# Fitting a minibinder to a DinB family protein

Exposed aromatic rings and charged groups ask different things of a binding partner. Rings offer nonpolar surface to cover, whereas charges are costly to bury without a suitable counterpart. This site on a DinB family protein from Chloroflexota presented both to a 76-residue minibinder.

Target sequence: MTIIDNQMLWRQFGVAIDMFSDALRDCPEELWEKRLWEDRPDQWVAAGFSAFWYLCYHTLFWLDLYLTGAEEGFAPPAPFDLVEMDAGEVLPRTYTREELLRYLEYCRRKCQETIGALSTEQAYRLCRFPWGELPFAELQLYNLRHVQEHAAQLRMFLGQQAGKSTG

Starting binder: MVVPEAMVELFKKVISNSKGFDKEEVNRLIDRKKERNGGIMYFEDLEEIYDLQYEKANEEDKEILDELMRLIIKYV

All structures and interface effects described here were computed, not measured. Each mutant was made from, and compared with, the best design so far, called the reference. Changes always refer to the binder.

## 1. Met7Glu + Tyr75Met

Met7, in helix 1, packed on target Trp131. Tyr75, in helix 4, lay against target Trp62, Tyr66, Glu71 and Trp131 and hydrogen-bonded to Glu71. The mutant scored far below the reference, and no reliable bound arrangement emerged. A charge beside Trp131 may have been costly, but the two changes could not be separated.

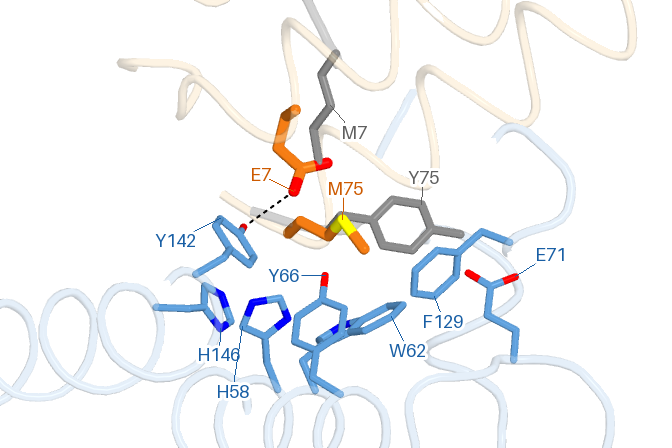
Met7Glu + Tyr75Met near target Trp62, Tyr66 and Glu71, with old side chains gray, new ones orange and target residues blue. Each close-up shows one of several predicted models, with close polar atoms joined by dashes; the discussion ignores those that don't recur across predictions.

## 2. Tyr75Phe

This change removed the hydroxyl that bonded to target Glu71. It was computed to be neutral. Phenylalanine kept the ring's packing and added target Phe129 and Pro130, so the lost bond appeared dispensable.

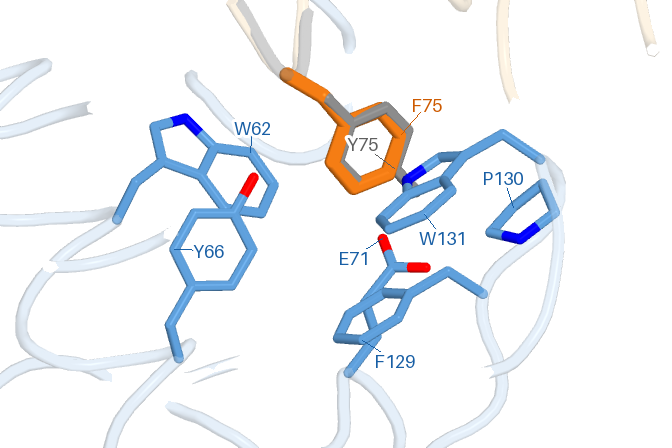
Tyr75Phe among target Trp62, Tyr66, Glu71 and Trp131.

## 3. Asp66Leu

Asp66, in helix 4, touched and hydrogen-bonded to target Trp44. Leucine scored level with it. Packing persisted without the bond, suggesting an even trade of polar for nonpolar contact.

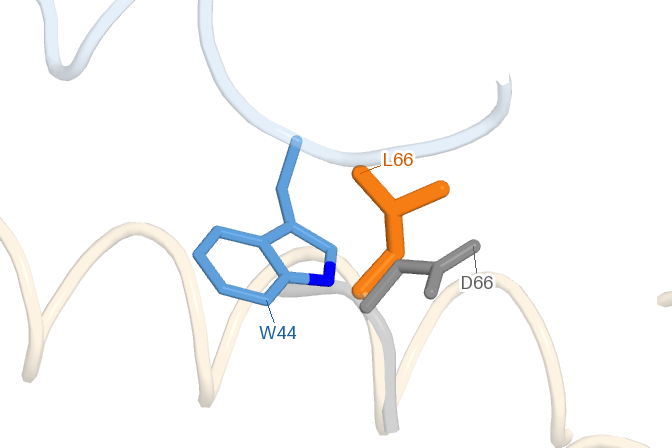
Asp66Leu beside target Trp44.

## 4. Leu10Tyr

Leu10, in helix 1, rested on target Trp131. The change was predicted to stabilize the complex, and the mutant became the reference. Tyrosine touched the same tryptophan, perhaps covering it more fully, while binder Tyr75 gained contact with target Phe129.

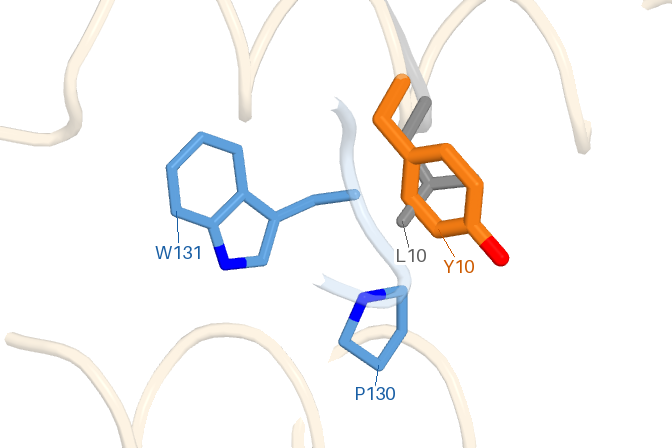
Leu10Tyr with target Pro130 and Trp131.

## 5. Asp66Glu

The acid bonded to target Trp44 was lengthened by one carbon. No appreciable effect was predicted. Glutamate only grazed the ring, again implying that aspartate's hydrogen bond contributed little.

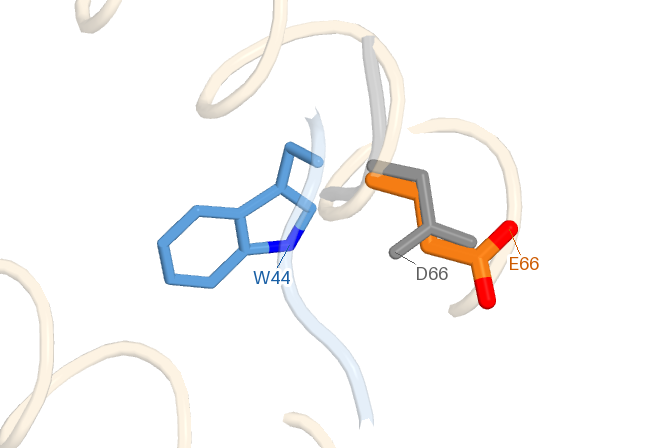
Asp66Glu next to target Trp44.

## 6. Leu71Gln

Leu71, in helix 4, packed against target Pro130. The mutant scored about the same as the reference. Glutamine hardly reached the proline, while binder Tyr50 gained a hydrogen bond to target Gln43. Either the proline contact mattered little or shifts elsewhere compensated.

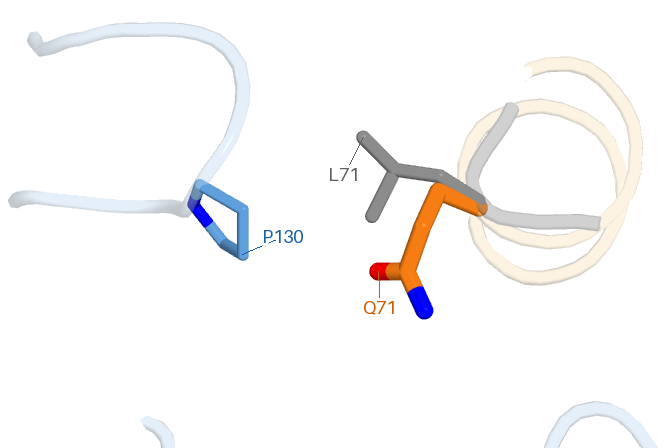
Leu71Gln near target Pro130.

## 7. Leu71Met

The same leucine on target Pro130 gave way to a flexible nonpolar chain. This was expected neither to help nor to hurt. Methionine reached target Trp131 as well, but binder Lys74 left target Met85. Position 71 seemed tolerant.

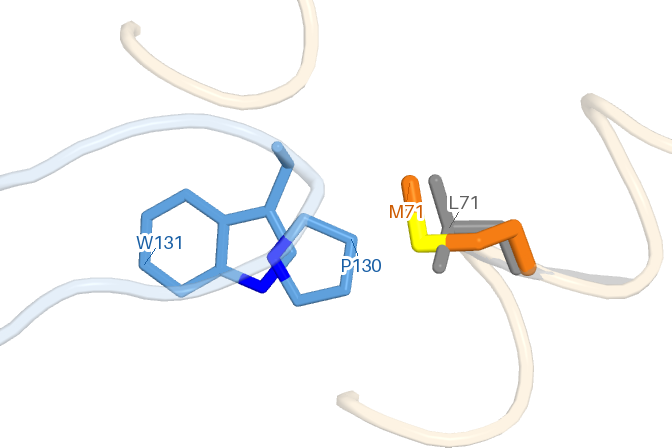
Leu71Met with target Pro130 and Trp131.

## 8. Asp66Tyr

An aromatic ring replaced the aspartate bonded to target Trp44. The change was computed to be favorable and was carried forward. Tyrosine packed on Trp44 and hydrogen-bonded to the backbone of target Gln43, and binder Ile73 also met Trp44. A broad ring probably covered the tryptophan better than leucine or either acid had.

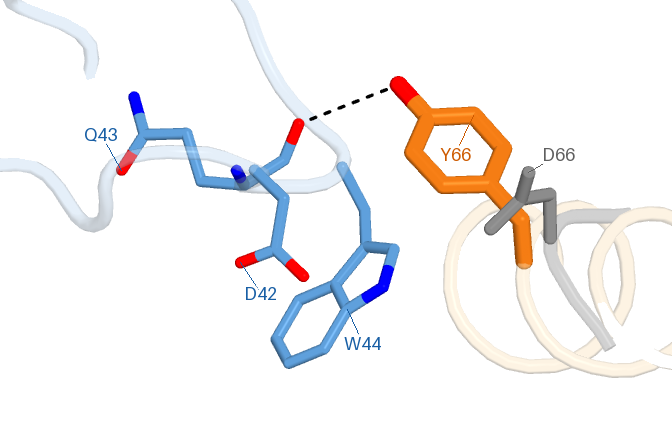
Asp66Tyr beside target Asp42, Gln43 and Trp44.

## 9. Phe43Asn

Phe43, in helix 3, also lay against target Trp44. The mutant scored below the reference. Asparagine made no lasting target contact, and binder Arg70 lost its packing on target Ala87. A small polar residue may have supported this part of the binder poorly.

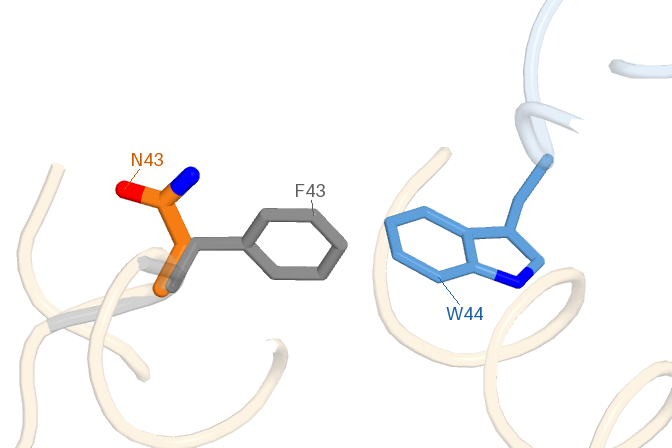
Phe43Asn near target Trp44.

## 10. Tyr75Asp

Tyr75 sat among the target's aromatic rings, hydrogen-bonded to target Glu71. Aspartate was predicted to destabilize the complex. It formed hydrogen bonds to target Tyr66 and Trp131, but kept packing only on Trp62 and placed negative charge near Glu71. Repulsion probably added to the cost of lost packing.

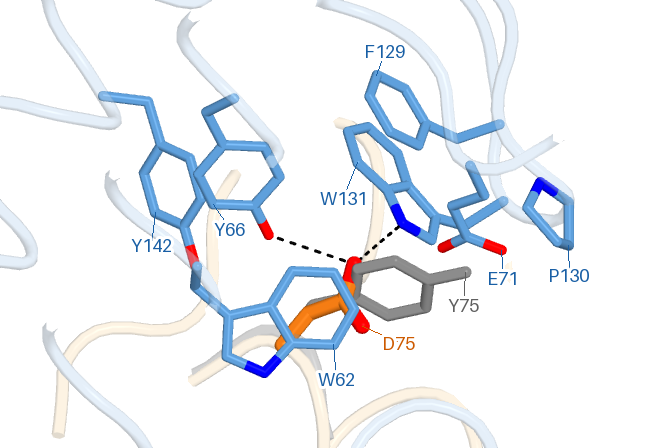
Tyr75Asp among target Trp62, Tyr66, Glu71 and Trp131.

## 11. Arg70Lys

Arg70, in helix 4, touched target Trp44 and Ala87, bonded to the Asp86 backbone and formed a salt bridge with Glu89. Lysine made little computed difference. It retained only the Trp44 packing and the salt bridge, suggesting that a long positive side chain sufficed.

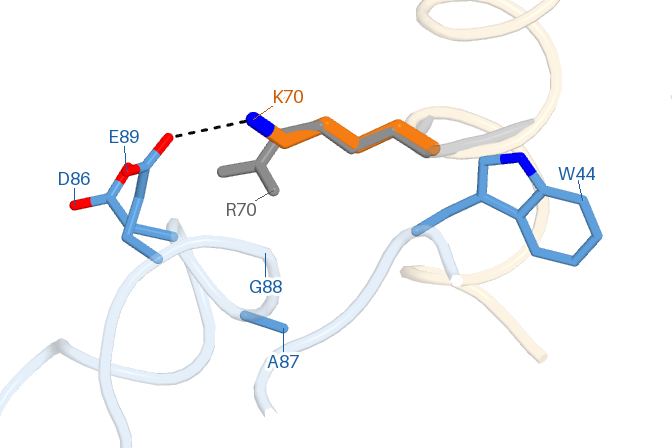
Arg70Lys with target Trp44, Asp86, Ala87 and Glu89.

## 12. Tyr66Trp

Binder Tyr66 covered target Trp44 and bonded to the backbone of target Gln43. The larger ring scored on a par with it, and tyrosine stayed. Tryptophan kept the packing without the hydrogen bond, so aromatic surface was probably what the two usefully shared.

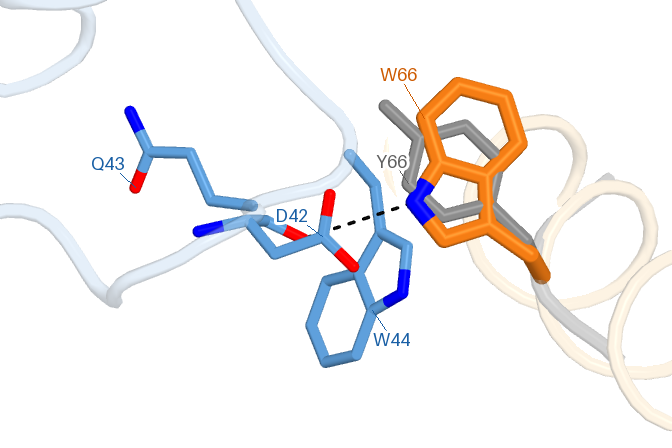
Tyr66Trp beside target Gln43 and Trp44.

## 13. Tyr10Ser

Binder Tyr10 leaned on target Trp131. Serine was computed to be strongly unfavorable. It still touched Trp131, but contacts vanished elsewhere, including binder Met1 with target His150 and the salt bridge from binder Lys74 to target Glu71. Bulk here probably helped seat the wider interface.

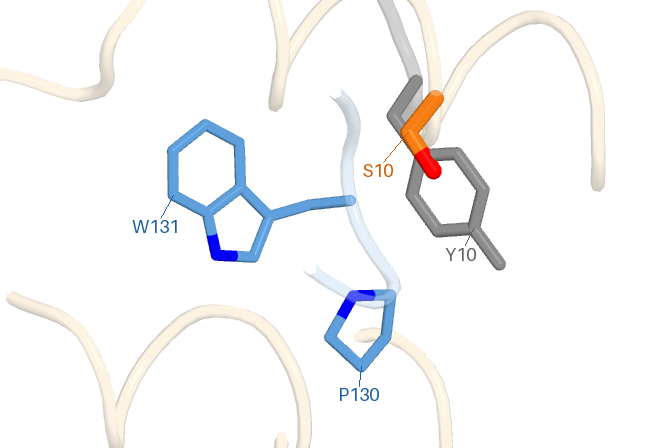
Tyr10Ser with target Pro130 and Trp131.

## 14. Phe43Met

Methionine replaced the phenylalanine on target Trp44. The predicted effect was negligible. Like asparagine, it had no persistent target contact, so direct contacts did not explain why the two differed. Nonpolar bulk may have mattered within the binder itself.

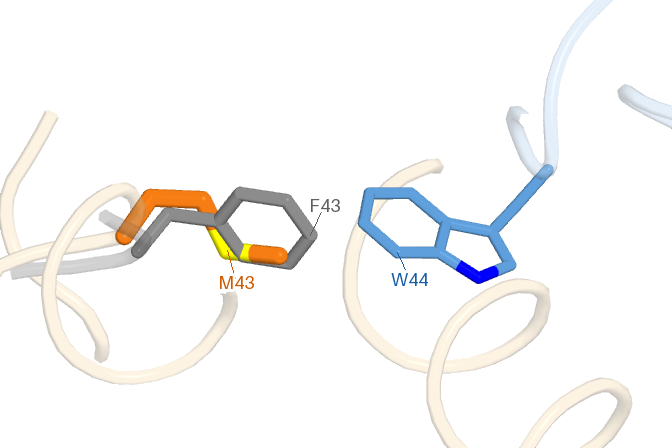
Phe43Met near target Trp44.

## 15. Tyr75Arg

Tyr75 still packed on target Trp62, Tyr66, Phe129 and Trp131, with its hydroxyl on Glu71. The mutant scored above the reference and replaced it. Arginine kept the Trp62 packing and formed a salt bridge with Glu71, which binder Lys74 gave up while gaining target Val45 and the Val83 backbone. Binder Leu71 moved onto target Trp131. Given the result with aspartate, charge complementarity was a likely cause.

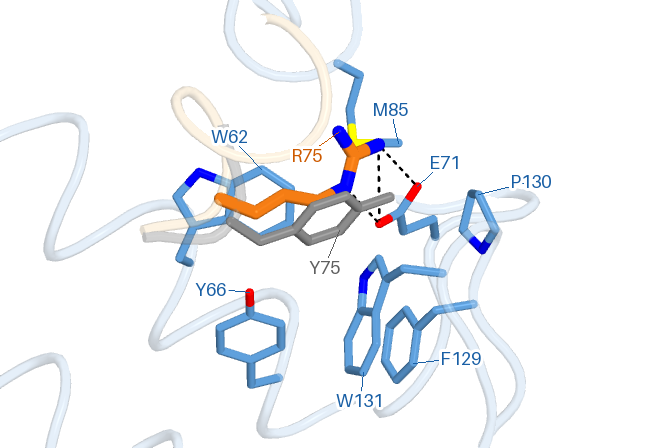
Tyr75Arg among target Trp62, Tyr66, Glu71 and Trp131.

## 16. Ala6Leu + Tyr10Met

In helix 1, Ala6 touched target Trp131, and Tyr10 touched both Pro130 and Trp131. Together the changes were expected to help, and both were kept. Leucine extended to target Leu134, while methionine stayed on Trp131 but left Pro130. The pair may have fitted this nonpolar patch better, though neither could be credited alone.

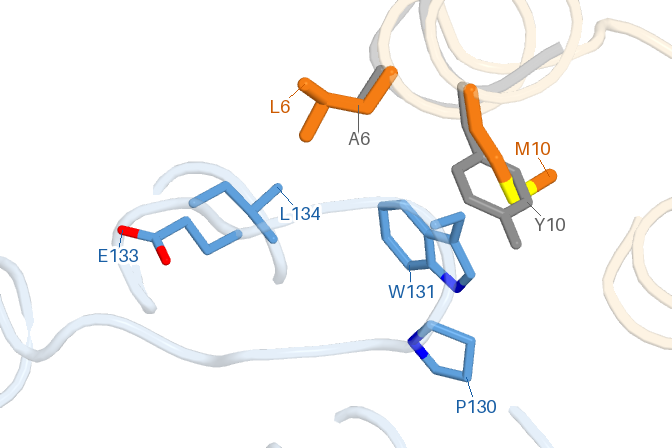
Ala6Leu + Tyr10Met with target Pro130, Trp131 and Leu134.

## 17. Pro4Trp

Pro4, in the loop before helix 1, packed on target Tyr142. The change was predicted to destabilize the complex severely. Tryptophan additionally reached target Tyr66, Trp131 and Leu139, but the distant salt bridge from binder Asp51 to target Arg40 disappeared. The large ring may have displaced the binder, or the loop may have needed proline's rigidity.

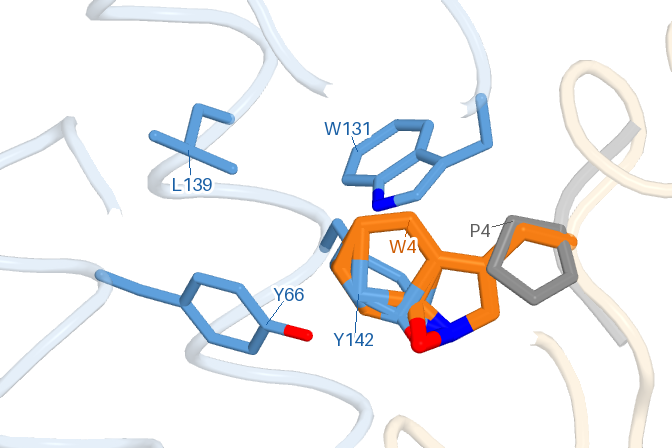
Pro4Trp among target Tyr66, Trp131, Leu139 and Tyr142.

## What this target wants from a binder

The best design was mutant 16, which carried Ala6Leu + Leu10Met + Asp66Tyr + Tyr75Arg relative to the start. It scored far above the starting binder, with a confidently predicted interface.

Final binder: MVVPELMVEMFKKVISNSKGFDKEEVNRLIDRKKERNGGIMYFEDLEEIYDLQYEKANEEDKEILYELMRLIIKRV

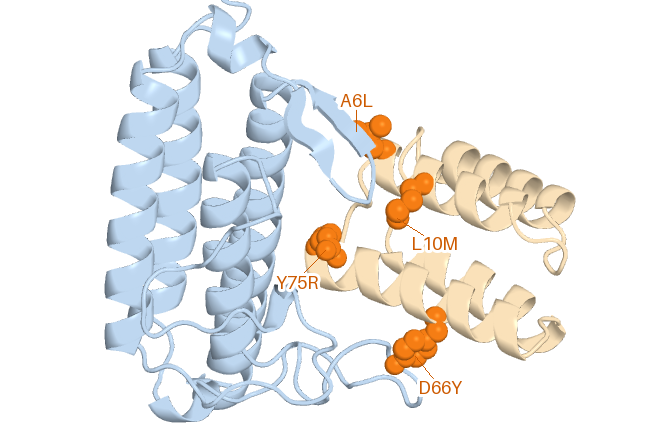
The whole final complex, with the target pale blue, the binder pale orange and side chains that differ from the start as orange spheres.

The predictions favored covering two target tryptophans. Trp131 was met by binder Leu6, Met7, Met10 and Leu71, and position 10 needed a sizeable side chain. Trp44 was surrounded by helices 3 and 4, with an aromatic ring preferred at binder position 66 and a large nonpolar residue at 43.

The models also favored complementary charge: arginine at binder position 75 for target Glu71, and arginine or lysine at 70 for target Glu89. Binder Glu47 and Asp51 paired with target Arg40, and the backbone at binder Val2 and Val76 bonded to target Glu149 and nearby histidines, respectively, although these positions were never varied.

The predictions argued against an acid at binder position 75, small polar residues at 10 or 43, tryptophan in place of Pro4, and the combination Met7Glu + Tyr75Met.